# Side chains at a minibinder's interface with a dehydratase domain

The target comes from a polyketide synthase dehydratase domain-containing protein of Pseudoalteromonas sp. CIP111854.

Target sequence: ATQIHPLLHQNTSTFSQQRFTSHFSGSEFFLADHRIGGMSILPGVAYLECALAGFATAQQVSLSELSGVSLKQVSWLRPAVAGDTGLSLHVVLKPTKQGDVRFEISAEGEPEQVYCRGVLSMATSSACAAIDITALREHLPQQLSAEECYKAYSAAGLEYGAGHKGITRLYISPEQVLGQLCLPTSLEREQEAYCLHPSLLDSALQASIG

Starting minibinder, 77 residues: MKKLKLSKKRKKFLLFLQYFFDEDFLPDFELFYENDDDDNYQYYRMDIYEDDGGDFKIIVILFKKNGKYWVVIRFKR

Co-folded model of the target and the binder:
């Protein structure tokens, strides 16, 4: 059977509950290249992609057709650790009376063990002014190379594997960072399956080191 | 030789990002995803707070332009 999405494998809904289930072996890039303290831990950004994929599937649209979607009130409650038998999780969606959709992501068979939850809604547009990269670079003269960035992370106790090292360069001031990102070459084949590719979104958040 | 110095808040935030769990740091994230059909790029905006309505806010704008991915991060005090 074909997976719905690399992070959202099977529709396991019942008459009374809309639910999706995923089984990760631990060898996937988002676990194998995301090791903290000797443990493979699901990146927190992966829950966002799971929720978006579930929302698109429940809306009967492709993930690439989503627009104007907001994830609000997102709480990360406990880490999801891949053990000897991997990691299995459920994504449960519940419509609200206001028309939003709540999501909860929990351990397989243990709905009280919530990893992440939040609310999906069709957003009121938030204007984002076009960004002039050239002008911004001229006002951000300090640079860090990828090597310098990841050395700084390592010195702070944060180790990233190759699949989560997407920063190629940072341009820095005390108030702003502009980062150039690239999906590691090994991950390019599945890029189109994702709305918020976990390597890119995690790398975007890493740029806050700047 | 210039050293990168991290404030305690930034270090705590970076550790939070690695686990997305910290008993002392449980932010609410608001993520806005928009796809601009006029074209020329897609973008995502995240507003990230250290605590409930706290002093520290990070605005993250991830976008694709000219076939490349970029991020702008703005720190609000």
């Amino acid at each position: 059977a074909t997976q719905i999405h690399p992070l959202l494998h099977q529709n396991t809904s019942t008459f009374s509950q809309q639910r999706f289930t995923s089984h990760f072996s631990g060898s996937e890039f988002f676990l194998a290249d995301h090791r903290i303290g000797g443990m493979s831990i699901l990146p927190g950004v992966a829950y966002l992609e799971c929720a978006l994929a579930g929302f698109a599937t429940a809306q009967q649209v492709s993930l690439s057709e989503l627009s104007g979607v907001s994830l609000k009130q997102v709480s990360w409650l406990r880490p999801a650790v891949a053990g000897d038998t991997g990691l299995s999780l459920h994504v449960v969606l519940k419509p609200t009376k206001q028309g939003d959709v709540r999501f909860e992501i929990s351990a397989e068979g243990e709905p009280e063990q919530v990893y992440c939850r939040g609310v999906l809604s069709m957003a009121t547009s938030s204007a984002c002014a076009a960004i002039d990269i050239t002008a911004l670079r001229e006002h951000l003269p300090q640079q860090l190379s990828a090597e310098e960035c990841y050395k700084a992370y390592s010195a702070a106790g944060l180790e990233y594997g190759a699949g989560h090292k997407g920063i190629t360069r940072l341009y820095i001031s005390p108030e702003q960072v502009l980062g150039q990102l690239c999906l590691p070459t090994s991950l390019e084949r599945e890029q189109e399956a994702y709305c918020l590719h976990p390597s890119l979104l995690d790398s975007a958040l890493q740029a806050s080191i700047g | 030789m210039k050293k990168l110095k991290l404030s305690k808040k930034r270090k705590k935030f970076l550790l939070f990002l690695q686990y997305f769990f910290d008993e002392d740091f449980l932010p609410d994230f608001e993520l806005f995803y928009e796809n601009d059909d006029d074209d020329n790029y897609q973008y995502y905006r995240m507003d990230i707070y250290e605590d409930d309505g706290g002093d520290f806010k990070i605005i993250v704008i991830l976008f694709k332009k000219n076939g490349k991915y970029w991020v702008v991060i703005r720190f609000k005090r």

The binder's first strand pairs with the target backbone around Val69 and Leu71, and its fourth strand pairs with target Glu175 through Leu181. Its middle strands cover the target helix bearing Leu201 and Leu205, while its first helix and the following loop reach target Ile36, Trp76 and Leu158.

All structures here are computed, and every binding outcome is a prediction from a modelled interface, not a measurement. Each design makes one substitution in the reference, meaning the best binder so far, and only an improvement is carried forward.

## The pairing strands and their surroundings

Is the Val71Thr design a poorer binder than the reference? No, it is predicted to be equivalent. In the binder's fourth strand, threonine keeps valine's backbone hydrogen bond to target Gly179 and its packing against Gly179, Leu181 and Ala204. Their similar branched shapes may explain why the added hydroxyl is tolerated.

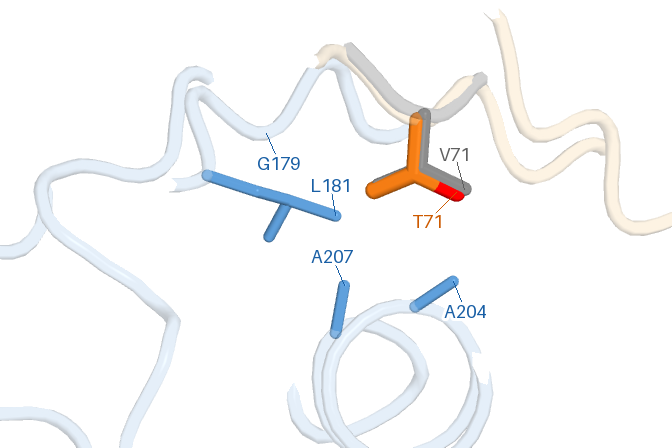
Val71Thr, with the old side chain gray, the new one orange, and target Gly179, Leu181, Ala204 and Ala207 blue. The close-ups each come from a single predicted structure, whose polar contacts are dashed; only those that persist from model to model count as bonds in the text.

Does Lys2Arg damage binding? It doesn't; predicted binding is stable. Near the binder's N-terminus, lysine only grazes target Gln142, whereas arginine rests against it. The charge is conserved, and the extra peripheral contact seems to matter little.

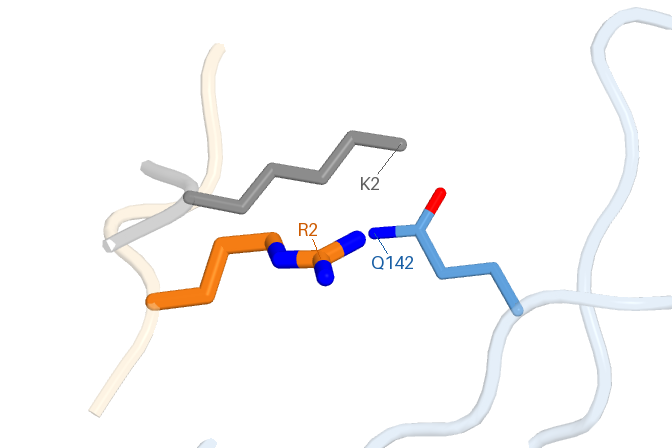
Lys2Arg beside target Gln142.

Does Phe63Tyr hurt binding? No, modelled binding is essentially unchanged. Phenylalanine in the binder's third strand lies against target Ile131 and Ile133, while the more polar tyrosine only skims Ala130 and Ile131. The contacts do not explain why this loss carries no clear cost.

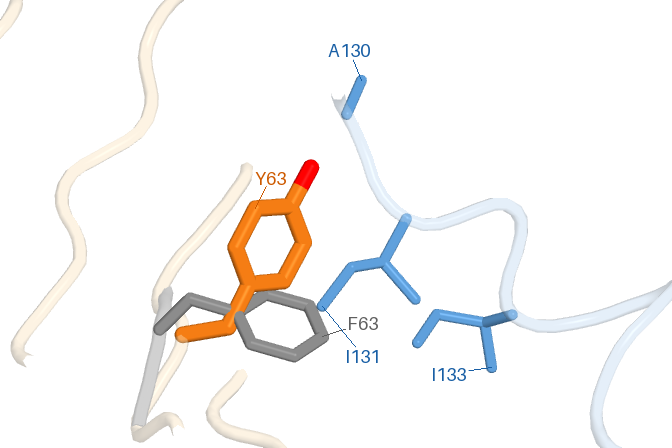
Phe63Tyr with target Ala130, Ile131 and Ile133.

How does Leu31Phe stack up against the reference? Roughly level in predicted binding. This first-strand residue keeps its backbone pairing and packing with target Leu71, trades target Leu48 for Leu196, and adds a hydrogen bond from its backbone to target Ser70. One hydrophobic contact plausibly stands in for another.

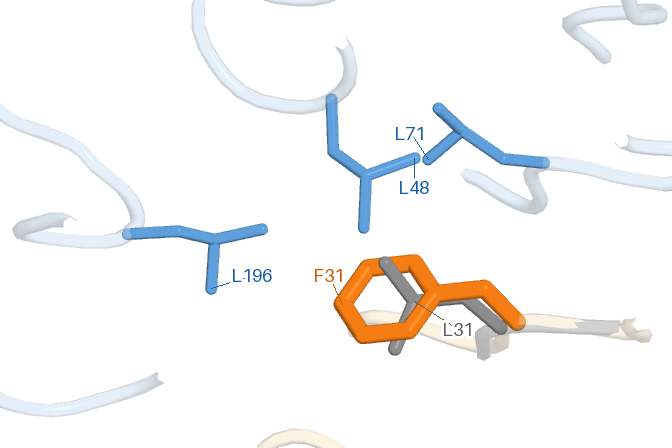
Leu31Phe among target Leu48, Leu71 and Leu196.

Tighter or looser binding after Phe32Tyr? Neither, by prediction. At this next position along the strand, the ring stays against target Ser126 but leaves Ser70. The new hydroxyl makes no hydrogen bond to the target, which may be why it adds nothing.

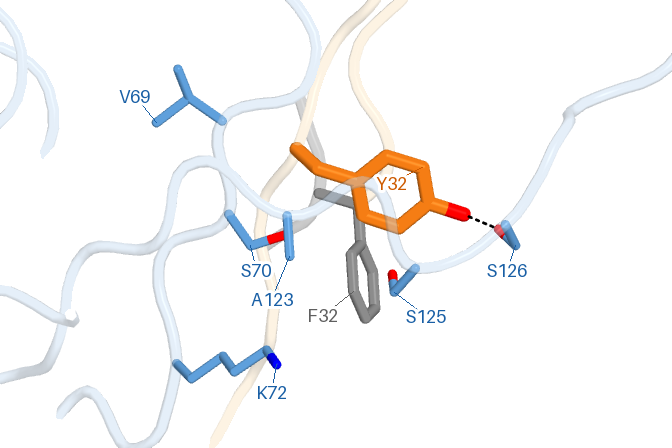
Phe32Tyr near target Ser70, Lys72, Ser125 and Ser126.

In which direction does Tyr33Glu shift affinity? Neither; computed affinity stays about the same. Tyrosine in the first strand touches target Leu66, Val69 and Cys195 and pairs with the backbone of Gly68 and Val69. Glutamate replaces all this with a hydrogen bond from its backbone to target Ser67, and binder Leu31 also loses its pairing with target Leu71. The contacts leave the even outcome unexplained.

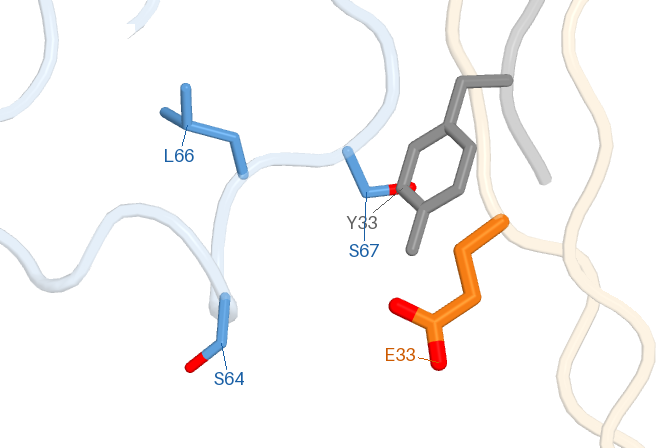
Tyr33Glu near target Ser64, Leu66 and Ser67, with the old binder laid onto the new pose.

## The helix, the sheet face and the rim

Is the Gln18Trp design a poorer binder than the reference? No, the prediction is an equivalent binder. At the end of the binder's first helix, glutamine contacts target Ile36 and Leu158. The large indole keeps both and also reaches target Arg35, Glu159 and Tyr160, so covering more surface here is apparently not enough to help.

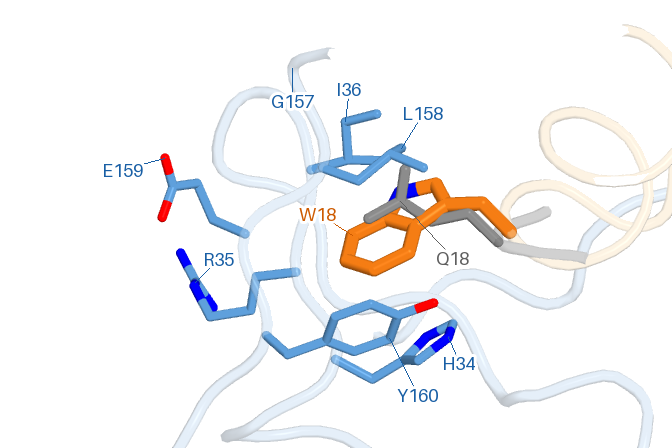
Gln18Trp with target Arg35, Ile36, Leu158, Glu159 and Tyr160.

Does Leu62Phe damage binding? It doesn't; modelled binding holds steady. From the third strand, leucine touches target Leu201, and phenylalanine extends to Leu181 and Leu200 as well. The ring suits this hydrophobic patch, but binder Met46 loses contact with target Leu205, possibly offsetting the gain.

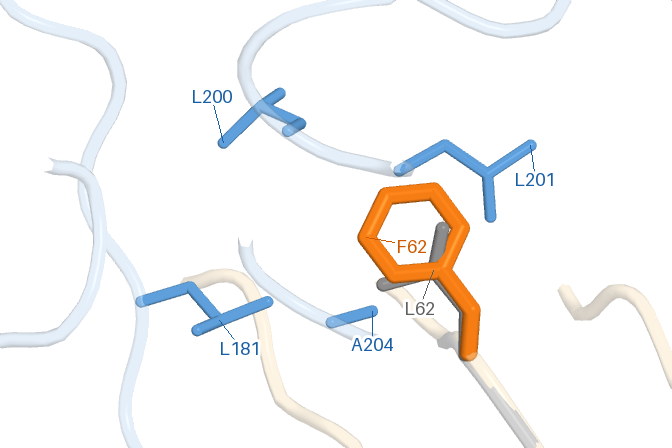
Leu62Phe among target Leu181, Leu200, Leu201 and Ala204.

Does Asn35Lys hurt binding? No, predicted binding is much the same. The hydrogen bond from this first-strand residue's backbone to target Ser67 survives, and the longer lysine adds one to the backbone of target Ser64. Such a bond from a flexible side chain may offer little over bonding to water.

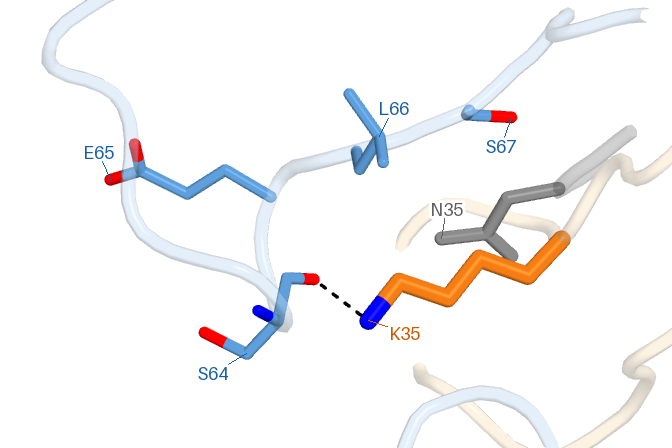
Asn35Lys alongside target Ser64 through Ser67.

How does Tyr69Leu compare with the reference? Roughly level in computed binding. Leucine preserves the fourth strand's pairing with target Leu181 and the packing against Leu181 and Leu200, but gives up tyrosine's hydrogen bond to target Gln191. That bond appears dispensable while the hydrophobic contacts remain.

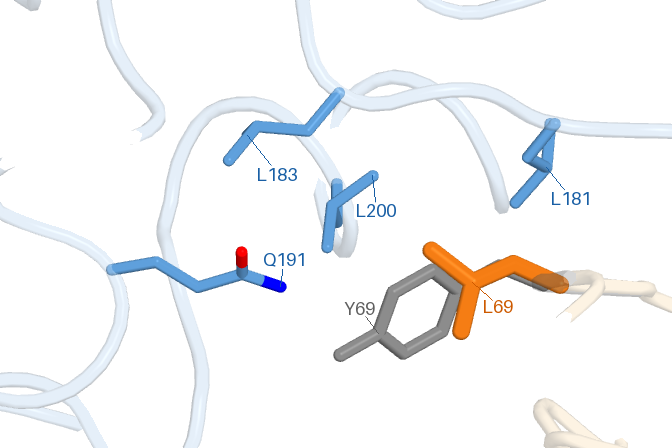
Tyr69Leu with target Leu181, Gln191 and Leu200.

Tighter or looser after Leu15Val? Neither, really, in the prediction. Both leucine and the shorter valine merely brush target Leu158 from the binder's first helix, so there is probably little to lose.

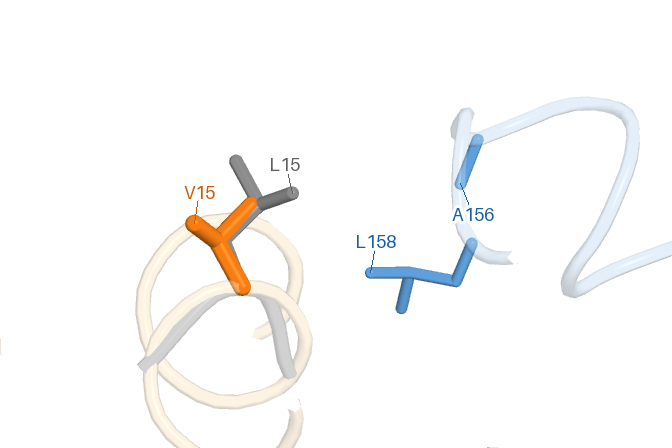
Leu15Val near target Ala156 and Leu158.

Which way does Glu34Ile move affinity? Neither way; expected affinity is about unchanged. Glutamate in the first strand hydrogen-bonds to target Ser125, whereas the nonpolar isoleucine finds no lasting partner. This link to a target loop seems to contribute little.

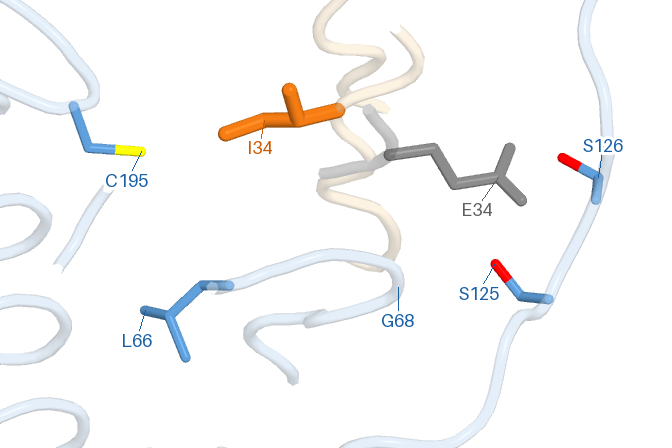
Glu34Ile near target Gly68, Ser125 and Ser126.

## The helix tip and its loop

Is the Phe21Met design a poorer binder than the reference? No, it is modelled as equivalent. In the loop after the binder's helix, phenylalanine spreads across target Leu77, Arg78 and Pro79, while the slimmer methionine touches only Pro79. That remaining hydrophobic contact may suffice.

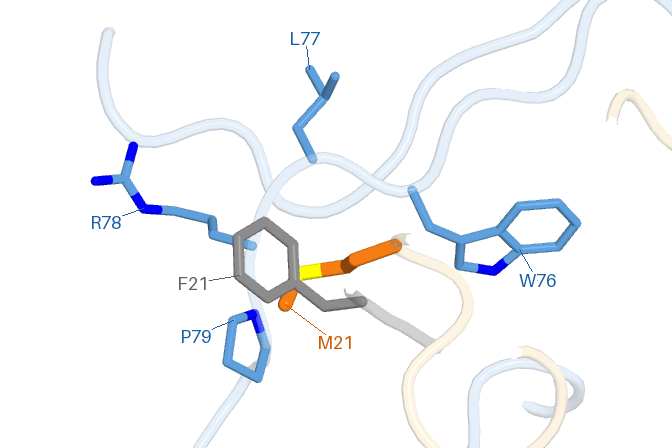
Phe21Met beside target Trp76 through Pro79.

Does Gln18Ala damage binding? It doesn't; predicted binding improves, and this design becomes the reference. Glutamine's packing against target Ile36 and Leu158 gives way to hydrogen bonds from alanine's backbone to target His34 and the backbone of Gly44. A small side chain may let the helix tip settle in a way that neither glutamine nor tryptophan allows.

Contacts shift along the helix too. Binder Arg10 exchanges its bond to the backbone of target Pro174 for bonds to those of Ser208 and Ile209, and binder Lys11 meets target Ala156. Binder Phe13 and Leu17 lose touch with target Ser208 and Leu205, respectively.

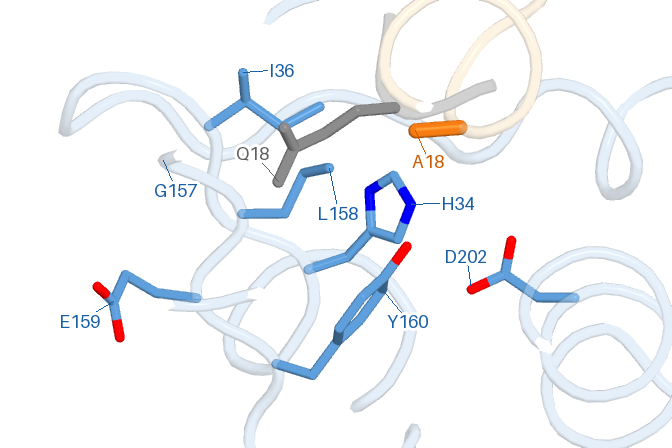
Gln18Ala with target His34, Ile36, Leu158 and Tyr160.

## The sheet near the target's last helix

Does Ile48Gln hurt binding? Yes, it is predicted to hurt, so the Gln18Ala reference keeps its isoleucine. This second-strand residue lightly touches target Leu205, while glutamine makes no stable target contact. The binder's helix also shifts its contacts: Arg10 and Leu14 lose target Ile209 and Lys11 loses target Ala156, although Phe13 and Leu17 regain their earlier partners. With so little direct contact at stake, the polar amide may act by disturbing hydrophobic packing that positions the helix.

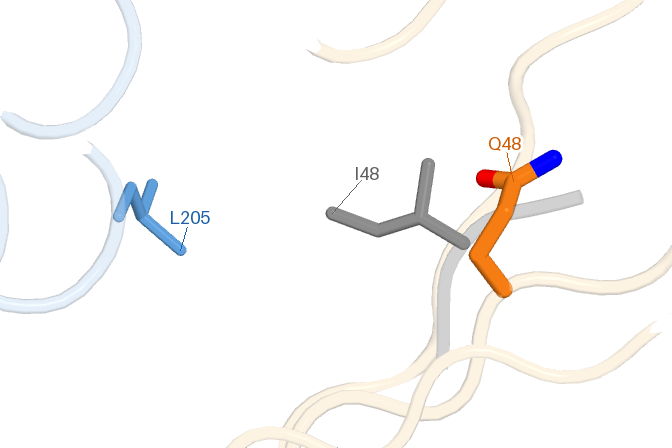
Ile48Gln near target Leu205.

How does Phe75Lys stack up against the reference? Ahead of it in predicted binding, so the substitution is kept alongside Gln18Ala. At the end of the fourth strand, phenylalanine lies against target Glu175, Gln176 and Val177. Lysine retains the packing and backbone pairing with Glu175, lets go of the other two, and adds a hydrogen bond to the backbone of target Gly210. That bond, perhaps helped by a positive charge near Glu175, may outweigh the lost packing and the loss of binder Arg10's bond to target Ile209.

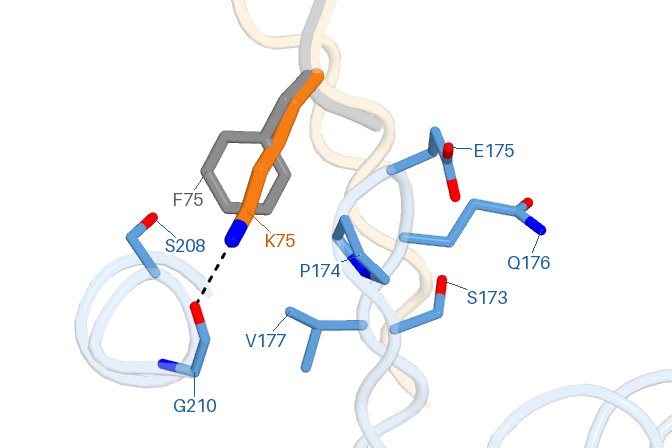
Phe75Lys with target Glu175, Gln176, Val177 and Gly210.

## The whole interface

The best design carries Gln18Ala and Phe75Lys. It is predicted to bind far better than the starting binder, and its interface is modelled with confidence.

Final sequence: MKKLKLSKKRKKFLLFLAYFFDEDFLPDFELFYENDDDDNYQYYRMDIYEDDGGDFKIIVILFKKNGKYWVVIRKKR

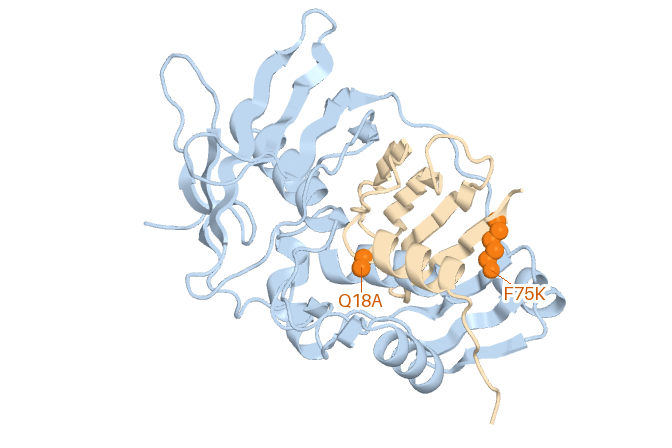
The final complex, with the target pale blue, the binder pale orange, and the side chains from Gln18Ala and Phe75Lys as orange spheres.

The predictions favor a binder that pairs with target strands on both sides of a hydrophobic face. Binder Leu31 and Tyr33 pair on one side, and Tyr69, Val71, Ile73 and Lys75 on the other. Binder Met46, Val60 and Leu62 cover the target helix around Leu201 and Leu205, while binder Leu14 meets target Tyr153, Phe20 meets target Trp76, and Trp70 meets target Leu178. Several of these positions are never varied, so their importance is inferred from contacts alone.

The clearest predicted preferences in the binder are a small residue at position 18, where the backbone can make hydrogen bonds, and lysine at 75, within reach of target Glu175 and Gly210. Position 48 favors hydrophobic isoleucine, and polar glutamine is best avoided there despite the slight direct contact. Positions 31 and 62 accept leucine or phenylalanine, 69 tyrosine or leucine, and 71 valine or threonine. Larger rings and extra contacts at the rim bring no predicted gain in these designs, so contact area alone is a poor guide to what this target wants.